The target was Protein N-terminal glutamine amidohydrolase from Mesangiospermae.

Target sequence, possibly one domain of the protein: MASKTSTVESSDLDVSQFRHTPFYCEENVYFLCKKLCTNRLADAGGADLFVVFISNEKKQTPLWHQKASKRADGLVLWDYHVICIQRKIEGEFPFLVWDLDSTLPLPLPLGSYVSQAIRPSFQISPEYQRLFRIIHAPILFRHFASDRRHMKDSNGNWMAKPPDYEAIVAEDGTMHNLYEYIEIKTDDVYSNKTIDVKDAVFSRKLGAVANDLEEFFTQIL

Starting minibinder sequence: LLLDLFLSGMPEELRDEVMRLMDKAAELAKENGGEITEETKEYLRRAFDIFMEWFKKNGDGRYRH

All structures were predicted, and every binding outcome was computed from their interfaces rather than measured.

## Round 1: F51Y and H65Y

Together, the binder substitutions F51Y and H65Y had a strongly negative predicted effect and were discarded. In the parent sequence, F51 lay against target R71 and L75, while the C-terminal H65 nestled among target F23, C25, W78, Y80 and H81 in a network of hydrogen bonds. The variant could not be placed reliably on the target, and neither substitution could be blamed individually.

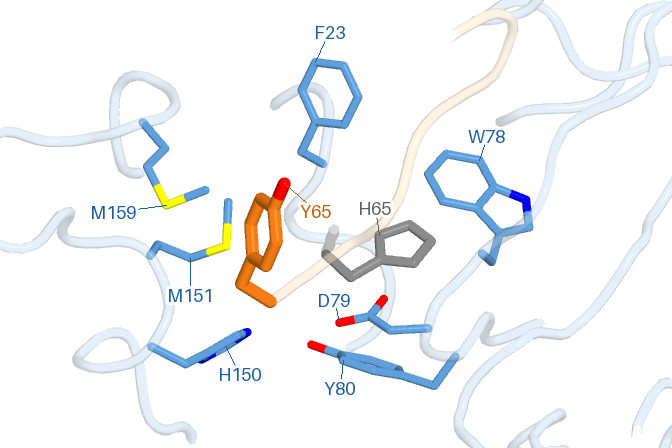
H65Y overlaid on the parent pose, with the old side chain gray, the new one orange, and target residues including F23, W78 and Y80 blue. Dashes in these pictures mark polar contacts in a single prediction; only those that persist from model to model count as bonds in the text.

## Round 2: F55R

F55R was predicted to be severely damaging and was not kept. F55, on the binder's second helix, had rested against target R71 and L75. No dependable binding geometry emerged for the variant, but arginine plausibly sacrificed hydrophobic packing while bringing a positive charge near R71.

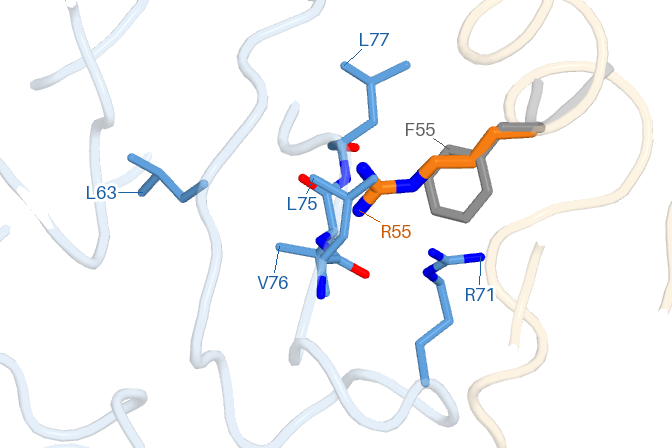
F55R superimposed on the parent pose, near target R71, L75 and L77.

## Round 3: R62I

R62I was predicted to be tolerated, with no clear gain, so the parent sequence stood. Both side chains contacted target L77 from the binder's C-terminal loop, suggesting that this contact relied on arginine's aliphatic stem more than its charge.

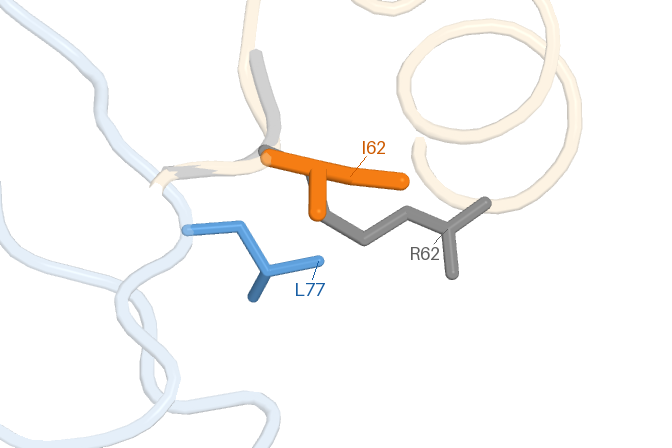
R62I beside target L77.

## Round 4: R64I

R64I left predicted binding essentially unchanged and was not adopted in this round. Arginine had touched target D79, H150 and M159, whereas isoleucine reached only D79. Hydrogen bonds from binder E53 to target Y128 and from binder H65 to target F23 and Y80 were also lost, apparently at little net cost.

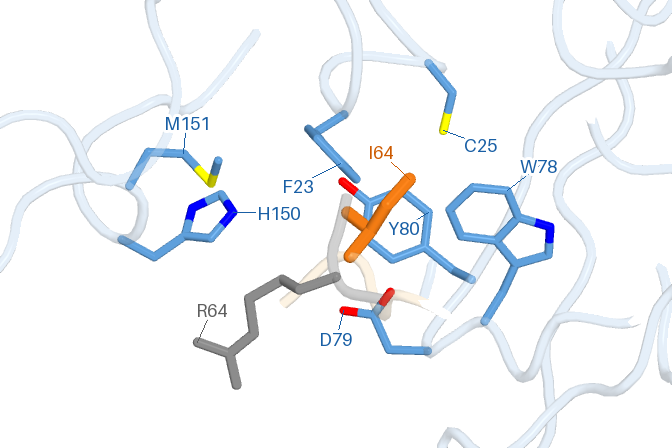
R64I with target residues including D79, H150 and M151.

## Round 5: D60L

D60L came out behind in the prediction and was dropped. Binder loop residue D60 had only grazed target K70, and leucine made no lasting contact, although binder R62 gained one with target Q60. Losing a weak attraction to K70 may have mattered, but the contacts offered little firm explanation.

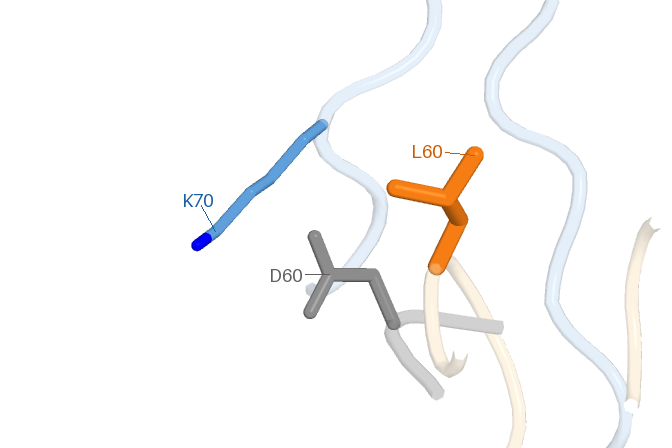
D60L and target K70.

## Round 6: L3Q

The L3Q variant was predicted to bind more tightly and became the parent sequence. L3, in the binder's N-terminal loop, had no persistent partner. Glutamine lay against target F122 and hydrogen-bonded to the backbone of target Q123. Binder L5 also gained contact with F122, and binder F6 with target A72 and D73, while binder H65 lost its backbone hydrogen bond to target Y80. The amide, able to bond where leucine could not, probably helped anchor the loop.

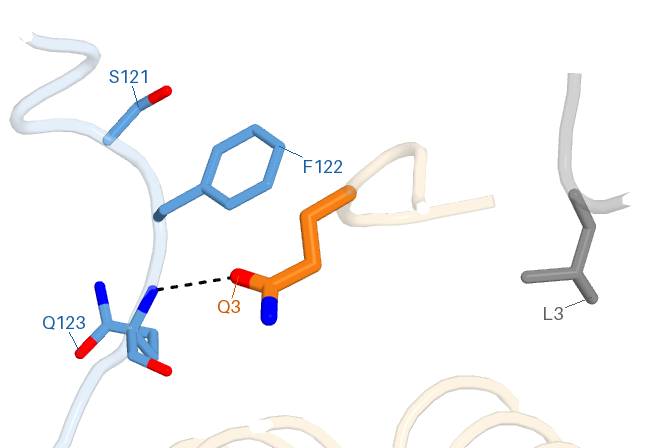
L3Q near target S121, F122 and Q123, with the previous binder overlaid on the new pose.

## Round 7: D60L

Repeated on the parent sequence carrying Q3, D60L was predicted to destabilize the complex greatly and was rejected. Here D60 formed a salt bridge with target K70, which leucine could not replace. The recently gained contacts of binder L5 and F6 also disappeared, although F6 now reached target F122. The larger penalty was consistent with removing a better-formed charge pair than in round 5.

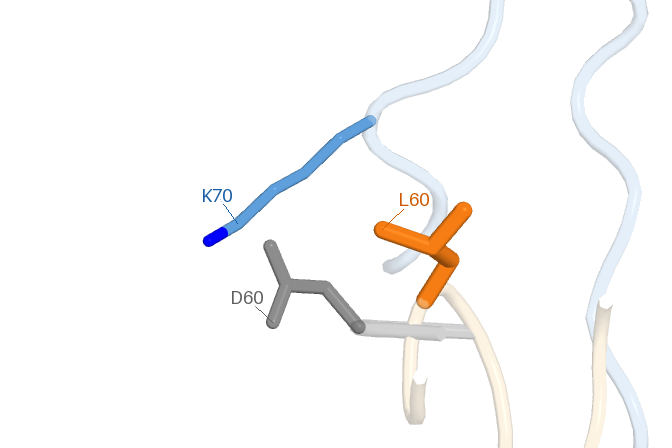
D60L shown with target K70.

## Round 8: F55Y

With F55Y, the binder was predicted to bind more weakly, so F55 stayed. Tyrosine preserved the packing against target R71 and L75 and added a hydrogen bond to the L75 backbone. The contacts alone did not explain the decline; stripping water from the hydroxyl may have cost more than the bond returned.

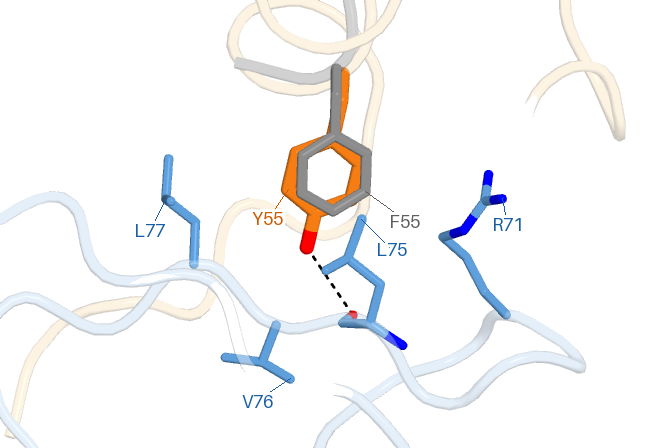
F55Y among target R71, L75, V76 and L77.

## Round 9: F55W

F55W came out level in the prediction and was not carried forward. Tryptophan kept the contact with target R71 but lost L75, and binder F48 lost target W64. Taken with the arginine and tyrosine variants, this suggested that position 55 suited a largely nonpolar aromatic ring, with no benefit from extra bulk.

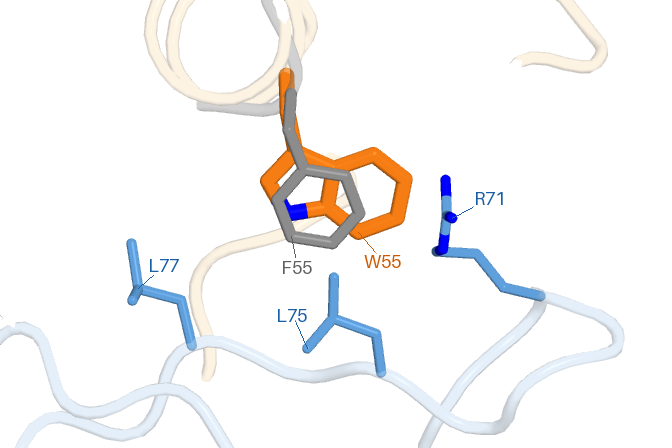
F55W alongside target R71, L75 and L77.

## Round 10: H65R

H65R was predicted to stabilize the complex and joined L3Q in the parent sequence. Like histidine, arginine hydrogen-bonded to the backbones of target F23 and Y80 and lay against W78 and Y80. It gave up interactions with target C25, H81 and H150 and packing against F23, but reached target M151 and formed a salt bridge with D79. Pairing a long, positively charged side chain with that carboxylate probably outweighed the losses.

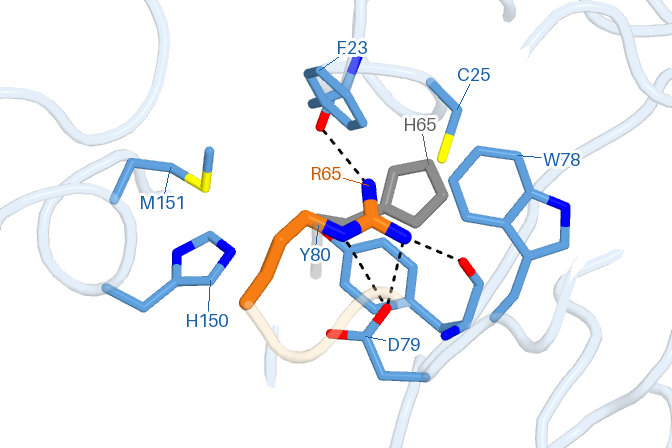
H65R amid target F23, W78, D79, Y80 and M151, with the previous binder superimposed on the new pose.

## Round 11: Y63F

The predicted effect of Y63F was neutral, and Y63 was retained. Phenylalanine lost the hydrogen bond to the backbone of target A68, but kept the packing against target F23, A68, V76 and W78 and the main-chain bonds with L77 and D79. The ring and backbone therefore appeared to matter more than the hydroxyl.

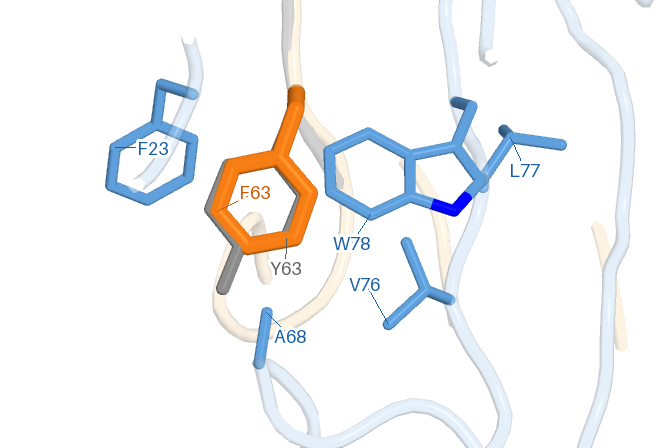
Y63F surrounded by target F23, A68, V76, L77 and W78.

## Round 12: F6D and R64I

Combining F6D with R64I was predicted to be advantageous, and both entered the parent sequence. Binder D6 kept the backbone hydrogen bond to target R71 and the contact with D73, but lost target A72 and placed a negative charge near the acidic D73. Position 64 only brushed target D79, before and after. At target F122, binder L2 moved in as Q3 and F48 lost contact.

These contacts did not readily explain the gain. The neutral result for R64I in round 4 pointed tentatively to F6D, but it came from a different parent sequence, so the credit remained with the pair.

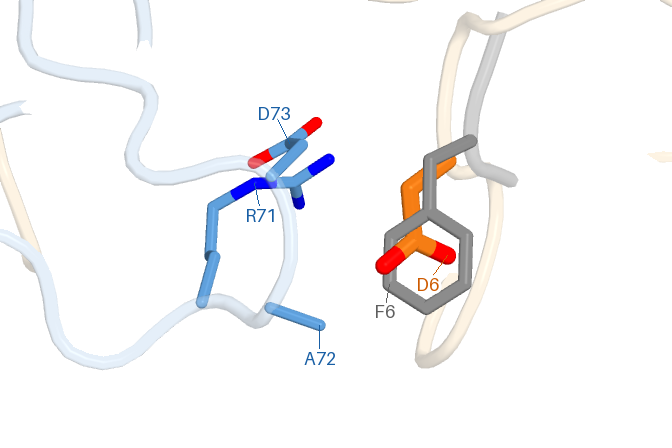
F6D next to target R71, A72 and D73.

## Round 13: D6L and R62K

The D6L and R62K variant fell behind in the prediction and was set aside. Leucine removed the like-charge pairing with target D73 and added packing against R71 and A72. Lysine still touched target L77 but lacked arginine's hydrogen bond to target Q60, and binder R45 lost contact with target S125. The added packing did not yield a net benefit, though the two substitutions could not be separated.

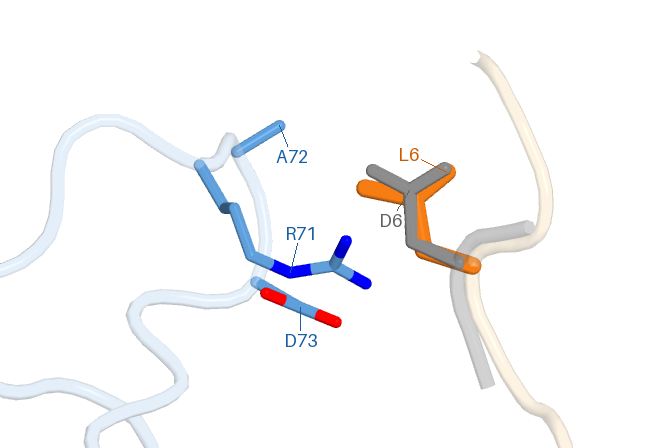
D6L with target R71, A72 and D73.

## Round 14: F51D

F51D had a negative predicted effect and was not retained. Aspartate formed a salt bridge with target R71 in place of the ring's packing against R71 and L75. Among other shifts, binder M52 lost target L77, and binder Q3 replaced L2 at target F122. A charge pair seemed a poor exchange for hydrophobic coverage at this helix position.

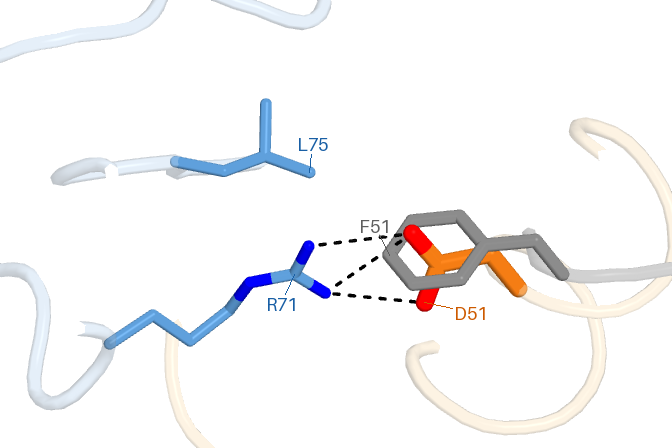
F51D beside target R71 and L75.

## Round 15: L5I

L5I was predicted to be tolerated but did not displace the parent sequence. Leucine had rested on target F122, which isoleucine only skimmed. Binder Q3 and F48 regained contact with F122 as L2 lost it, suggesting that several binder residues could cover this ring about equally well.

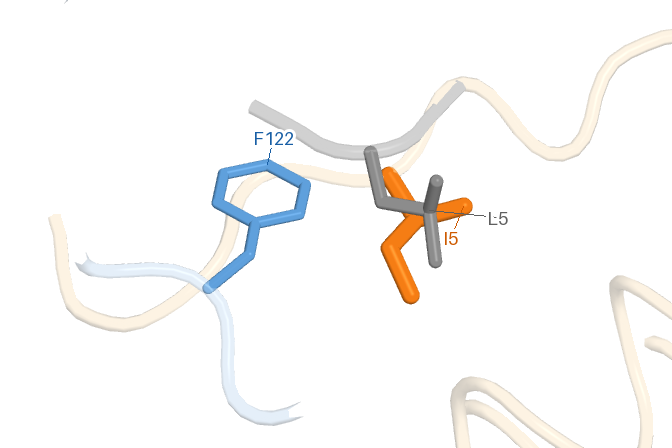
L5I near target F122.

## Round 16: G59D

G59D made no appreciable difference to predicted binding, and glycine was kept. Neither residue engaged the target consistently from this loop position, in keeping with a site outside the interface.

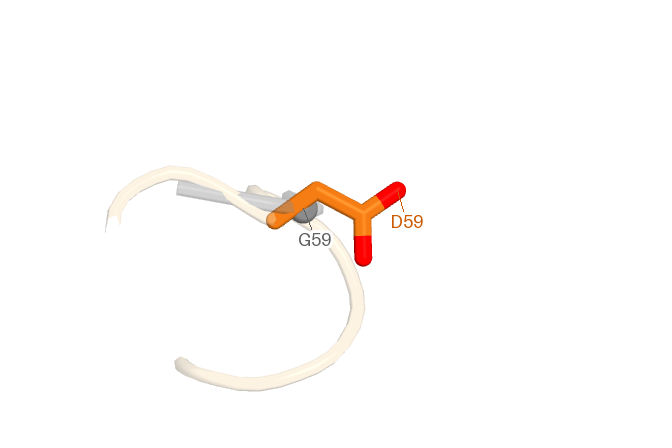
G59D, with no target residue near enough to display.

## Round 17: M52L and D60T

M52L with D60T was predicted to be damaging, and neither was kept. Binder M52 had spanned target L77 and Y128, whereas leucine reached only Y128. Threonine lost the faint contact of D60 with target K70. Elsewhere, binder F48 shifted from target Y128 to F122, and binder R62 lost its hydrogen bond to target Q60. Either substitution could have caused the decline.

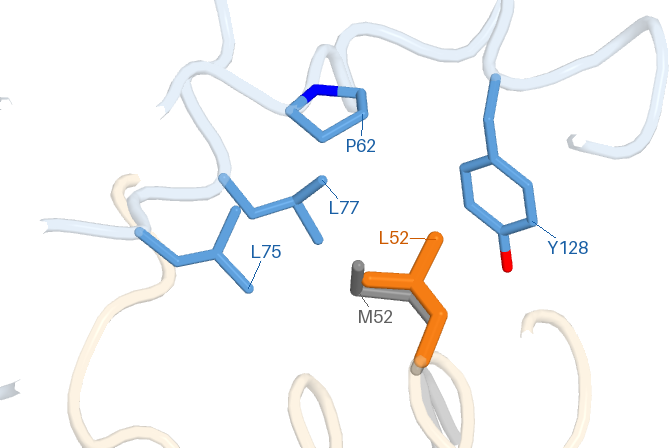
M52L among target P62, L75, L77 and Y128.

## Final design and target preferences

The best design arose in round 12 and carried L3Q, F6D, R64I and H65R. It came out far ahead of the starting design in the prediction, with a confidently modelled interface.

Final sequence: LLQDLDLSGMPEELRDEVMRLMDKAAELAKENGGEITEETKEYLRRAFDIFMEWFKKNGDGRYIR

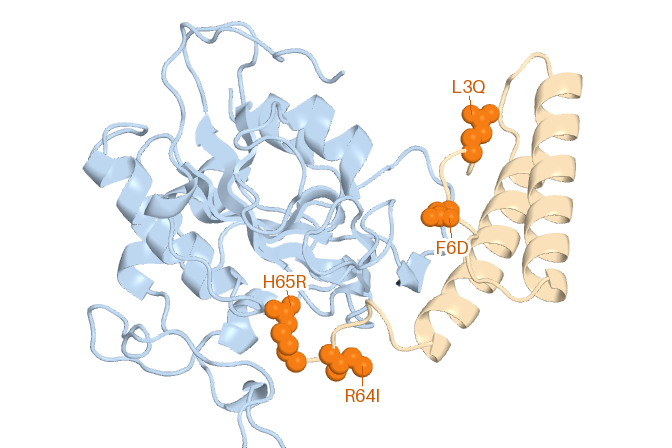
The final complex, with the target pale blue, the binder pale orange, and side chains differing from the start as orange spheres.

The predictions favored a binder that engaged the target through a helix and both terminal loops. On the second helix, F48, F51, M52 and F55 formed a hydrophobic face over target W64, R71, L75, L77, I124 and Y128. Hydrogen bonds from binder D49 and K56 flanked it, although these two residues and F48 were never varied. Phenylalanine was preferred to aspartate at binder position 51, and phenylalanine or tryptophan suited 55.

In the binder's C-terminal loop, G61 and Y63 paired with the target backbone. The predictions favored aspartate at 60 near target K70, an aromatic ring at 63, and arginine at 65 to meet target D79, while 59, 62 and 64 accepted the single substitutions tried. In the N-terminal loop, they favored glutamine over leucine at 3 and, in combination with I64, aspartate at 6, with L2 and L5 covering target F122.

The predictions argued against charged residues at binder positions 51 and 55, tyrosine at 55, paired tyrosines at 51 and 65, and removal of the D60 carboxylate. New polar interactions accompanied predicted gains in the terminal loops, but those added on the helix's hydrophobic face accompanied predicted losses.